The target is a P-II family nitrogen regulator from Eubacteriales.

Target sequence: MKDTKYELLIVIANQGYSGLIMDAARSENAGGGTVIHAKGTGMERAEQFLGVSLAAEKEMVLIVIKREDKNRIMRAIMDQAGTASKARSVILSLPVTSTAGLRLLEDEEPEAGIEE

Starting antibody Fv, numbered sequentially along each chain: VH: EVQLQESGPSLVKPSQTLSLTCSVTGDLRKAGALSWIRKFPGNKLEYMGYISYKDSAYYHPSLKSRISITRDTSKNQHYLQLSSVTTEDTATYYCANFFLDYWGEGTLVTVSA VL: DIVLTQSPATLSVTPGDSVSLSCRASQSVGVSLHWYQQKSHESPRLLIKYADIRQSGIPSRFSGSGSGTDFTLSINSVETEDFGMYFCQQSYQEIKTFGGGTKLEIK

In silico complex, binder last:
């Protein structure tokens, strides 16, 4: 099946760490991303057992990347912001089947080959 | 682990092009994308830009018309060119990795007639 | 551009004193704020990354705190080798910026 050569990374991390995630992604040629403030669920059992409030505030970072860069970018994010770090990032990747309005590739147009 | 070393002329005349080289040795995996930073007299630091592993360069907007960052992976060298320099470009120039945790020793470049 | 304002510009202390250096960002940078030490004729040395993560080899008397717009570098019991310049730096934006620095000097 022919789709775009882009992937969508969905990175979910503790609040405050979207900058770390984006910086790690940029180190491997990612462009920009979108940050969504979010709240995690399912922490209520741990709070009951511990008797304290555990922070559930999250940030979800959406990053459209070239598929050829996926492994490098995911590795960079996990190296800097993975589950052992304070960011505790989890990454999901989805193929991008079509785009409109995307402007990520200005410097990389010959390599991208999107409209060939 | 990774070593960075700047080299190039220490004196450049106004209107000429400043050209510097950053040589990378040691654990090259830790170098990654490299950045150039300069420190002006008076202790002001300016991030100049970086180059990605795909040879896409990203520059501070104030320098975009005059700056070029390139690399030669076969030599493990990165290059800074800054054209049309003035005395305001006198500074100590550093190369550093993308995350700015490994820095070269720096090289003072004076722009004067 | 995100502007980082460091205060005070100069801090004169006697070895053994405890001090705090301030960095304020013009807009939120989350935790993407880093601290550097630079002594005369040396390159900058990263002390603290991402607000509060002390780097390997940095003495435990250095600590960082803050998030958003207000950040602090604390030095417990200043030693003679600690005198020099201290800079904060943000990596929230693609183009990094630095604060103007705080000079830590002997009283």
């Amino acid at each position: 099946m022919k789709d775009t050569k882009y992937e969508l990374l969905i990175v979910i991390a503790n609040q405050g760490y979207s900058g770390l995630i984006m910086d790690a992604a940029r180190s491997e040629n990612a462009g920009g991303g979108t940050v969504i403030h979010a709240k995690g669920t399912g922490m209520e059992r741990a709070e009951q057992f511990l008797g304290v409030s555990l922070a559930a505030e999250k940030e979800m970072v959406l990053i459209v990347i070239k598929r050829e860069d996926k492994n490098r970018i995911m590795r960079a994010i996990m190296d800097q912001a993975g589950t052992a770090s304070k960011a505790r990032s989890v990454i999901l990747s989805l193929p991008v089947t079509s785009t409109a309005g995307l402007r990520l590739l200005e410097d990389e147009e010959p390599e991208a080959g999107i409209e060939e | 682990e990774v070593q960075l070393q700047e080299s190039g002329p220490s004196l450049v005349k106004p209107s000429q092009t400043l050209s510097l080289t950053c040589s990378v040795t040691g654990d090259l995996r830790k170098a990654g994308a490299l950045s150039w930073i300069r420190k002006f007299p008076g202790n002001k630091l300016e991030y100049m830009g970086y180059i990605s592993y795909k040879d896409s360069a990203y520059y501070h907007p104030s320098l975009k018309s005059r700056i070029s960052i390139t690399r030669d992976t076969s030599k493990n060298q990165h290059y800074l060119q800054l054209s049309s320099v003035t005395t305001e470009d006198t500074a100590t120039y550093y190369c550093a990795n993308f995350f700015l945790d490994y820095w070269g020793e720096g090289t003072l470049v004076t722009v004067s007639a | 551009d995100i502007v980082l304002t460091q205060s005070p510009a100069t801090l004169s202390v006697t070895p053994g004193d405890s001090v705090s250096l301030s960095c304020r960002a013009s807009q939120s940078v989350g935790v993407s704020l880093h601290w550097y030490q630079q002594k005369s004729h040396e390159s900058p040395r990263l002390l603290i990354k991402y607000a509060d993560i002390r780097q390997s080899g940095i003495p435990s008397r250095f600590s960082g705190s803050g998030s958003g717009t207000d950040f602090t570098l604390s030095i417990n019991s200043v030693e003679t080798e600690d005198f020099g310049m201290y800079f904060c730096q943000q990596s929230y934006q693609e183009i990094k910026t630095f604060g103007g620095g705080t000079k830590l000097e002997i009283k």

All structures are computed, and every effect on binding is a judgment from how a prediction model rates the interface, not a measurement.

## Design 1: light-chain V31L

I'd call V31L neutral for predicted binding. In CDR-L1, Val31 rests against target Tyr17 and makes a backbone-to-backbone hydrogen bond with Gly16. The longer leucine touches both residues but loses that bond, and light-chain Tyr92 loses its packing on target Gly19. The starting design remains the incumbent.

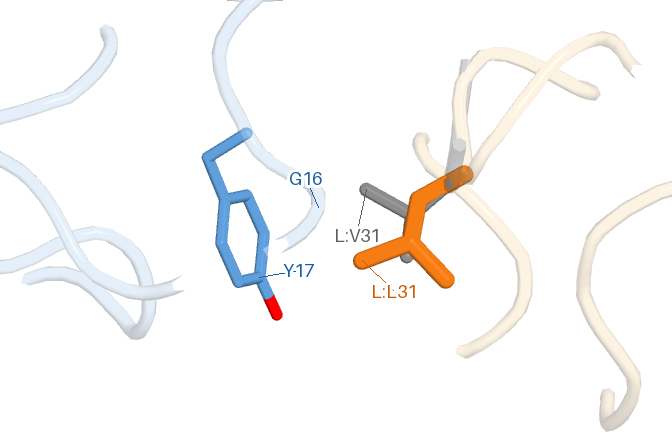
Light-chain V31L beside target Gly16 and Tyr17, with the old side chain gray, the new one orange and target residues blue. These views use one predicted model apiece and draw its polar contacts as dashes; some don't hold up in repeat predictions, and the text doesn't count them.

## Design 2: heavy-chain F99L

F99L seems to hurt predicted binding badly. Phe99, in CDR-H3, lies against target Ala24, Ser27 and Gln80, and with leucine the model cannot place the antibody reliably. Leucine is also hydrophobic, so the ring's flat shape may be what matters.

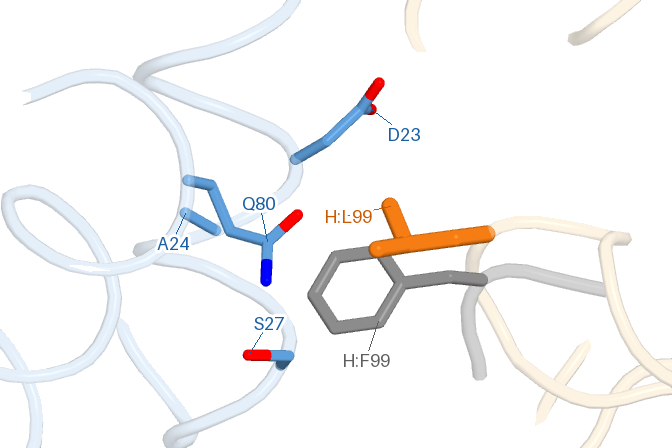
Heavy-chain F99L with target Asp23, Ala24, Ser27 and Gln80.

## Design 3: heavy-chain Y50F

Modelled binding of the Y50F variant resembles the incumbent's. This CDR-H2 residue only grazes target Arg26 with either ring, so the hydroxyl appears dispensable. Tyr50 stays.

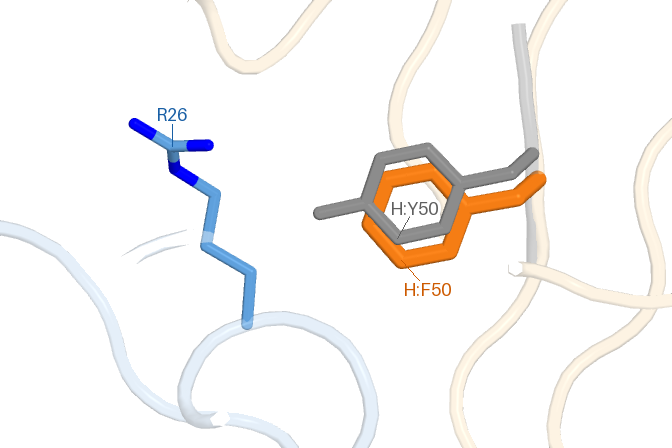
Heavy-chain Y50F near target Arg26.

## Design 4: light-chain Y92Q

I'd call Y92Q a winner for predicted binding, and it becomes the incumbent. Tyr92, in CDR-L3, packs against target Gly19, whereas glutamine just brushes Ser18, Gly19 and Arg26. The contacts don't explain the gain, though a slimmer, flexible side chain may fit more easily beside this helix.

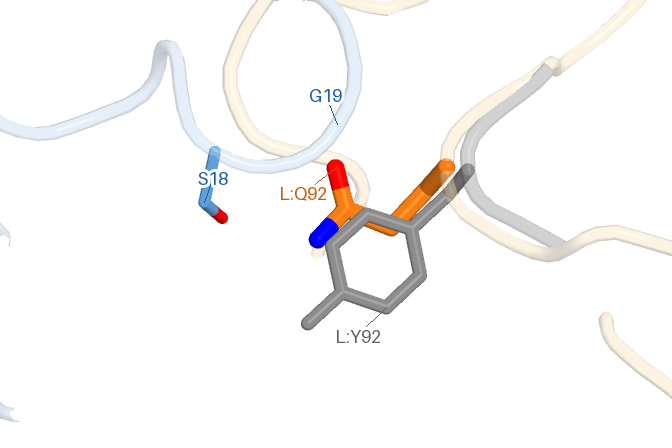
Light-chain Y92Q beside target Ser18 and Gly19.

## Design 5: light-chain G30E

G30E appears to help binding in the model, and is carried forward. Gly30, in CDR-L1, hardly reaches target Gly16. Glutamate packs there and hydrogen-bonds to Ser18 and to the backbone of both Ser18 and Gly19. These residues begin a helix, where free backbone NH groups suit a carboxylate. That capping probably outweighs the like charge of nearby target Glu59 and two lost hydrogen bonds, from heavy-chain Tyr53 to Arg72 and from light-chain Val31 to Gly16.

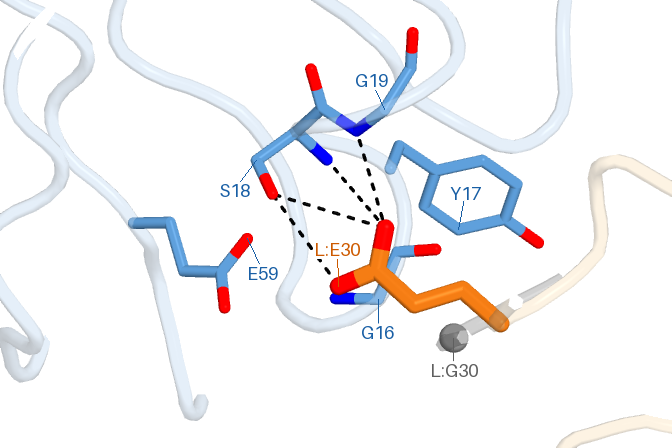
Light-chain G30E with target Gly16, Tyr17, Ser18, Gly19 and Glu59.

## Design 6: light-chain V31L

With Glu30 next door, the V31L variant trails the incumbent in predicted binding. Valine touches only target Tyr17, while leucine adds packing and a backbone hydrogen bond at Gly16. However, light-chain Glu30 loses its bonds to the Ser18 and Gly19 backbone, and heavy-chain Ser52 stops packing on target Asn29. The local gain seems to cost the more useful helix cap, so Val31 stays.

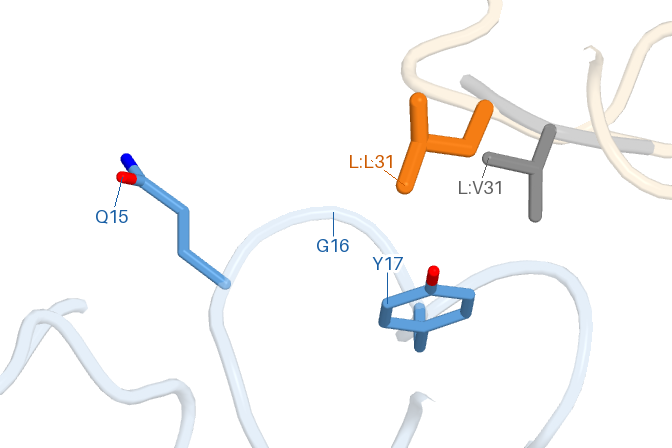
Light-chain V31L with target Gln15, Gly16 and Tyr17.

## Design 7: light-chain D52S

I'd rate D52S neutral for computed binding. Asp52, in CDR-L2, forms a salt bridge with target Lys86, and serine makes no lasting contact. The bridge evidently adds little, as is common for charge pairs that water can reach. The incumbent stands.

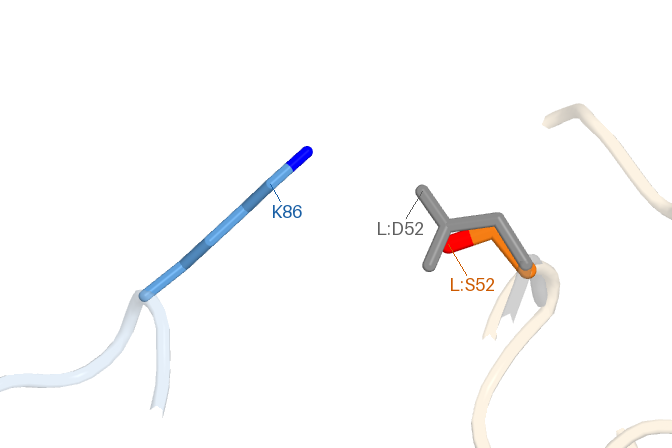
Light-chain D52S near target Lys86.

## Design 8: light-chain V31A

V31A looks harmful to predicted binding and is dropped. Alanine gives up valine's packing on target Tyr17 and only skims Gly16. It is probably too short to reach the ring.

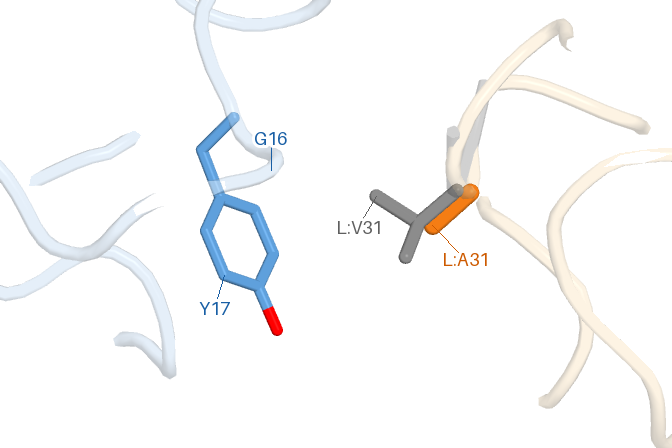
Light-chain V31A beside target Gly16 and Tyr17.

## Design 9: light-chain K49A+D52Y

Predicted binding of the K49A+D52Y variant falls far behind the incumbent's, and no dependable complex emerges. The swaps remove framework Lys49's glancing contact with target Gln80 and Asp52's salt bridge to Lys86. Design 7 tolerates losing that bridge, so tyrosine's bulk or the missing lysine is the likelier cause, but the two cannot be separated.

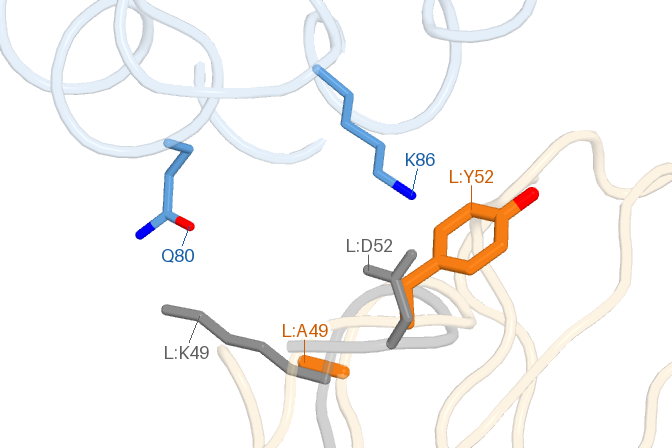
Light-chain K49A+D52Y with target Gln80 and Lys86.

## Design 10: light-chain E30L

I'd call E30L a heavy loser for predicted binding, with the antibody's placement left uncertain. Leucine is close to glutamate in size but cannot accept hydrogen bonds from target Ser18 and Gly19. It may also cover backbone groups that glycine would leave open to water.

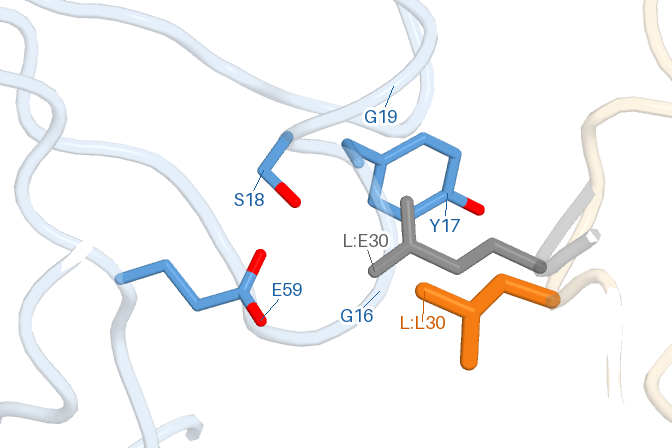
Light-chain E30L with target Gly16, Tyr17, Ser18, Gly19 and Glu59.

## Design 11: heavy-chain Y50V+Y53T

Y50V+Y53T seems to damage modelled binding severely, leaving no trustworthy pose. In CDR-H2, Tyr50 merely brushes target Arg26, but Tyr53 lies against Glu28, Asn29, Asp69 and Arg72 and hydrogen-bonds to Asp69. Threonine could hardly span that patch, which makes Y53T the natural suspect, although neither swap is tested alone.

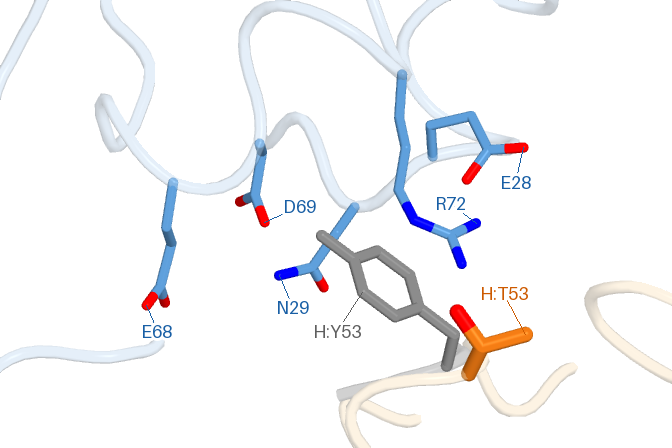
Heavy-chain Y53T, laid onto the earlier design's pose, with target Glu28, Asn29, Glu68, Asp69 and Arg72.

## Design 12: light-chain S91K

The S91K variant trails the incumbent by a wide margin in predicted binding, and the model settles on no firm pose. Ser91, in CDR-L3, lightly touches target Gly19, Asp23 and Arg26. Lysine might pair with Asp23, but light-chain Lys96 already does, and another positive charge near it and Arg26 may be hard to accommodate.

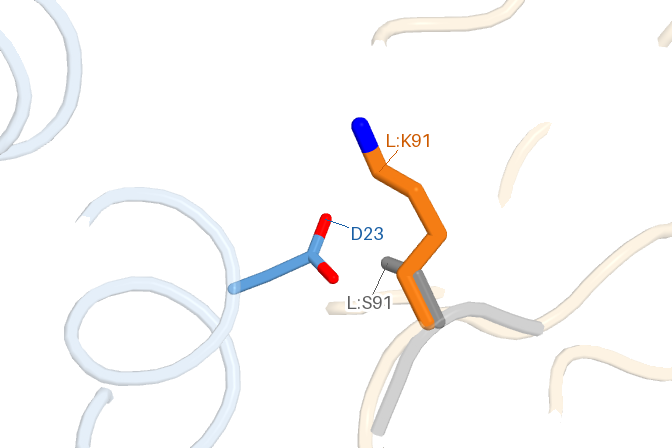
Light-chain S91K, laid onto the earlier design's pose, with target Asp23.

## Design 13: light-chain D52E

I'd put D52E down as neutral for predicted binding. The longer acid keeps the salt bridge with target Lys86, so either length reaches. Asp52 stays.

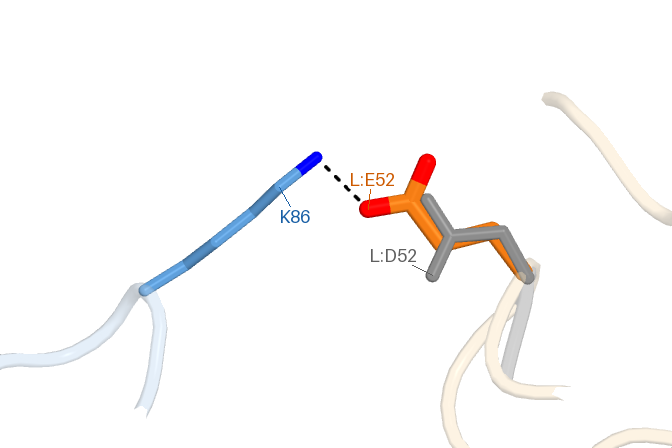
Light-chain D52E near target Lys86.

## Design 14: light-chain Y50E+S91F

Y50E+S91F seems to help predicted binding, and this design becomes the incumbent. In CDR-L2, glutamate keeps the packing that Tyr50 has on target Leu20. In CDR-L3, phenylalanine replaces serine's faint contacts with packing on Leu20 and Asp23. The new ring plausibly covers the hydrophobic leucine while the slimmer residue at 50 leaves it room, but this design cannot divide the credit.

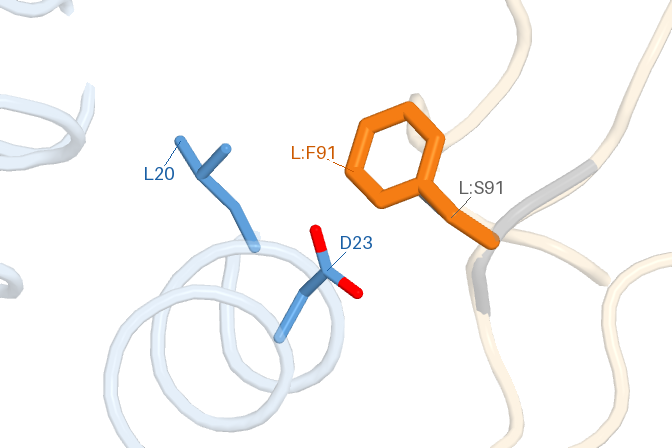
Light-chain S91F with target Leu20 and Asp23.

## Design 15: light-chain V31L

On this background, computed binding of the V31L variant matches the incumbent's. Leucine rests on target Tyr17 as valine does, and heavy-chain Phe99 gains packing on Asp23. Unlike in design 6, light-chain Glu30 keeps its backbone bonds, which may be why leucine is tolerated. Val31 is retained.

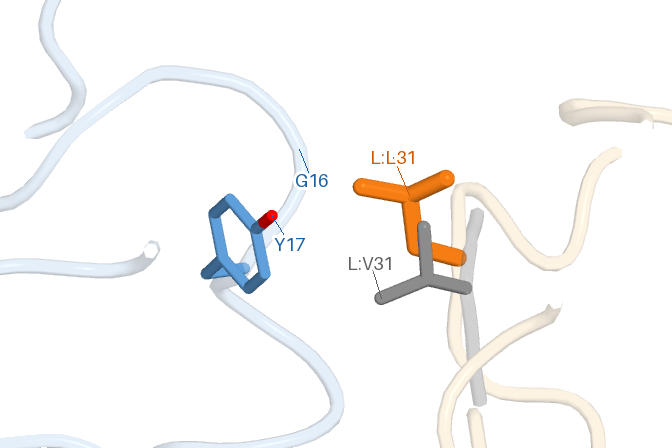
Light-chain V31L beside target Gly16 and Tyr17.

## Design 16: light-chain V31L+E50Y

I'd call V31L+E50Y a major loser for predicted binding. Leu31 still touches target Tyr17, the restored Tyr50 packs on Leu20 and adds a hydrogen bond to Gln80, and light-chain Phe91 picks up Gly19. Yet Glu30 again loses its bonds to the Ser18 and Gly19 backbone.

Only E50Y separates this from design 15, so tyrosine is costly alongside Leu31 and Phe91. Two rings around Leu20 may crowd the light chain and pull the cap out of place.

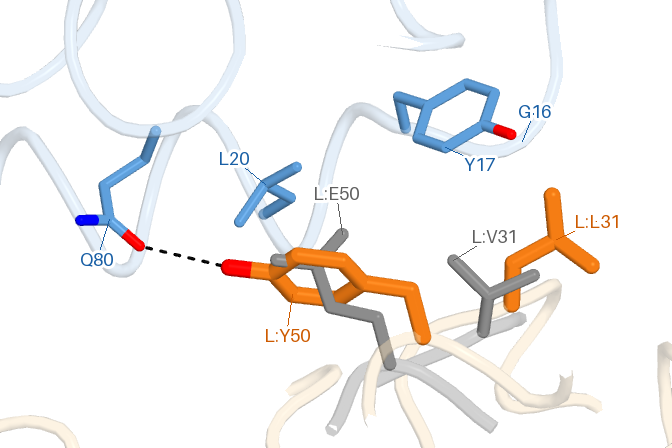
Light-chain V31L+E50Y with target Gly16, Tyr17, Leu20 and Gln80.

## Design 17: heavy-chain F99H

F99H appears not to matter for predicted binding, so Phe99 stays. Histidine trades phenylalanine's packing on target Ala24, Ser27 and Gln80 for hydrogen bonds to Asp23 and Gln80 and packing on Asp23. Heavy-chain Tyr53 also gains packing on Asp69. Set beside F99L, this suggests that the site takes a flat ring, whether polar or not.

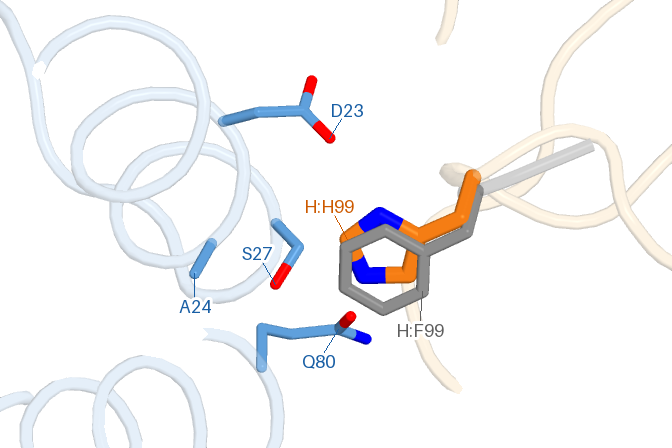
Heavy-chain F99H with target Asp23, Ala24, Ser27 and Gln80.

## What the target wants

The best is design 14, carrying light-chain G30E+Y50E+S91F+Y92Q. Its interface is modelled with confidence, and its predicted binding is far better than the starting design's.

Final sequence: VH: EVQLQESGPSLVKPSQTLSLTCSVTGDLRKAGALSWIRKFPGNKLEYMGYISYKDSAYYHPSLKSRISITRDTSKNQHYLQLSSVTTEDTATYYCANFFLDYWGEGTLVTVSA VL: DIVLTQSPATLSVTPGDSVSLSCRASQSVEVSLHWYQQKSHESPRLLIKEADIRQSGIPSRFSGSGSGTDFTLSINSVETEDFGMYFCQQFQQEIKTFGGGTKLEIK

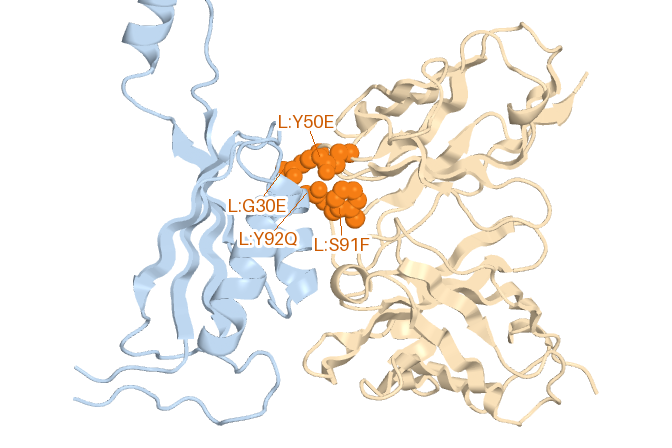
The final complex, with the target pale blue, the binder pale orange and side chains that differ from the start as orange spheres.

On the light chain, the predictions favor Glu30 capping the helix at target Ser18 and Gly19, with Val31 against Tyr17. Around Leu20 they favor Phe91 together with Glu50, and they prefer glutamine to tyrosine at 92. Lys96 pairs with target Asp23 and Glu94 packs on Arg26, though neither is varied. Position 52 accepts aspartate, glutamate or serine.

On the heavy chain, they favor a ring at 99, either phenylalanine or histidine, beside Phe98, which lies across target Asp23, Arg26 and Ser27. Ser52, Tyr53 and Lys54 surround target Asn29, with Tyr53 bonding to Asp69 and Lys54 pairing with Glu68. None of those three, nor Phe98, is tested singly.

The predictions argue against leucine at heavy-chain 99 or light-chain 30, alanine at light-chain 31, lysine at light-chain 91, and light-chain Tyr50 alongside Leu31 and Phe91. They also reject light-chain K49A+D52Y and heavy-chain Y50V+Y53T as pairs. Above all, they favor keeping the Glu30 cap intact: both designs that add local contacts while losing its backbone bonds fare worse.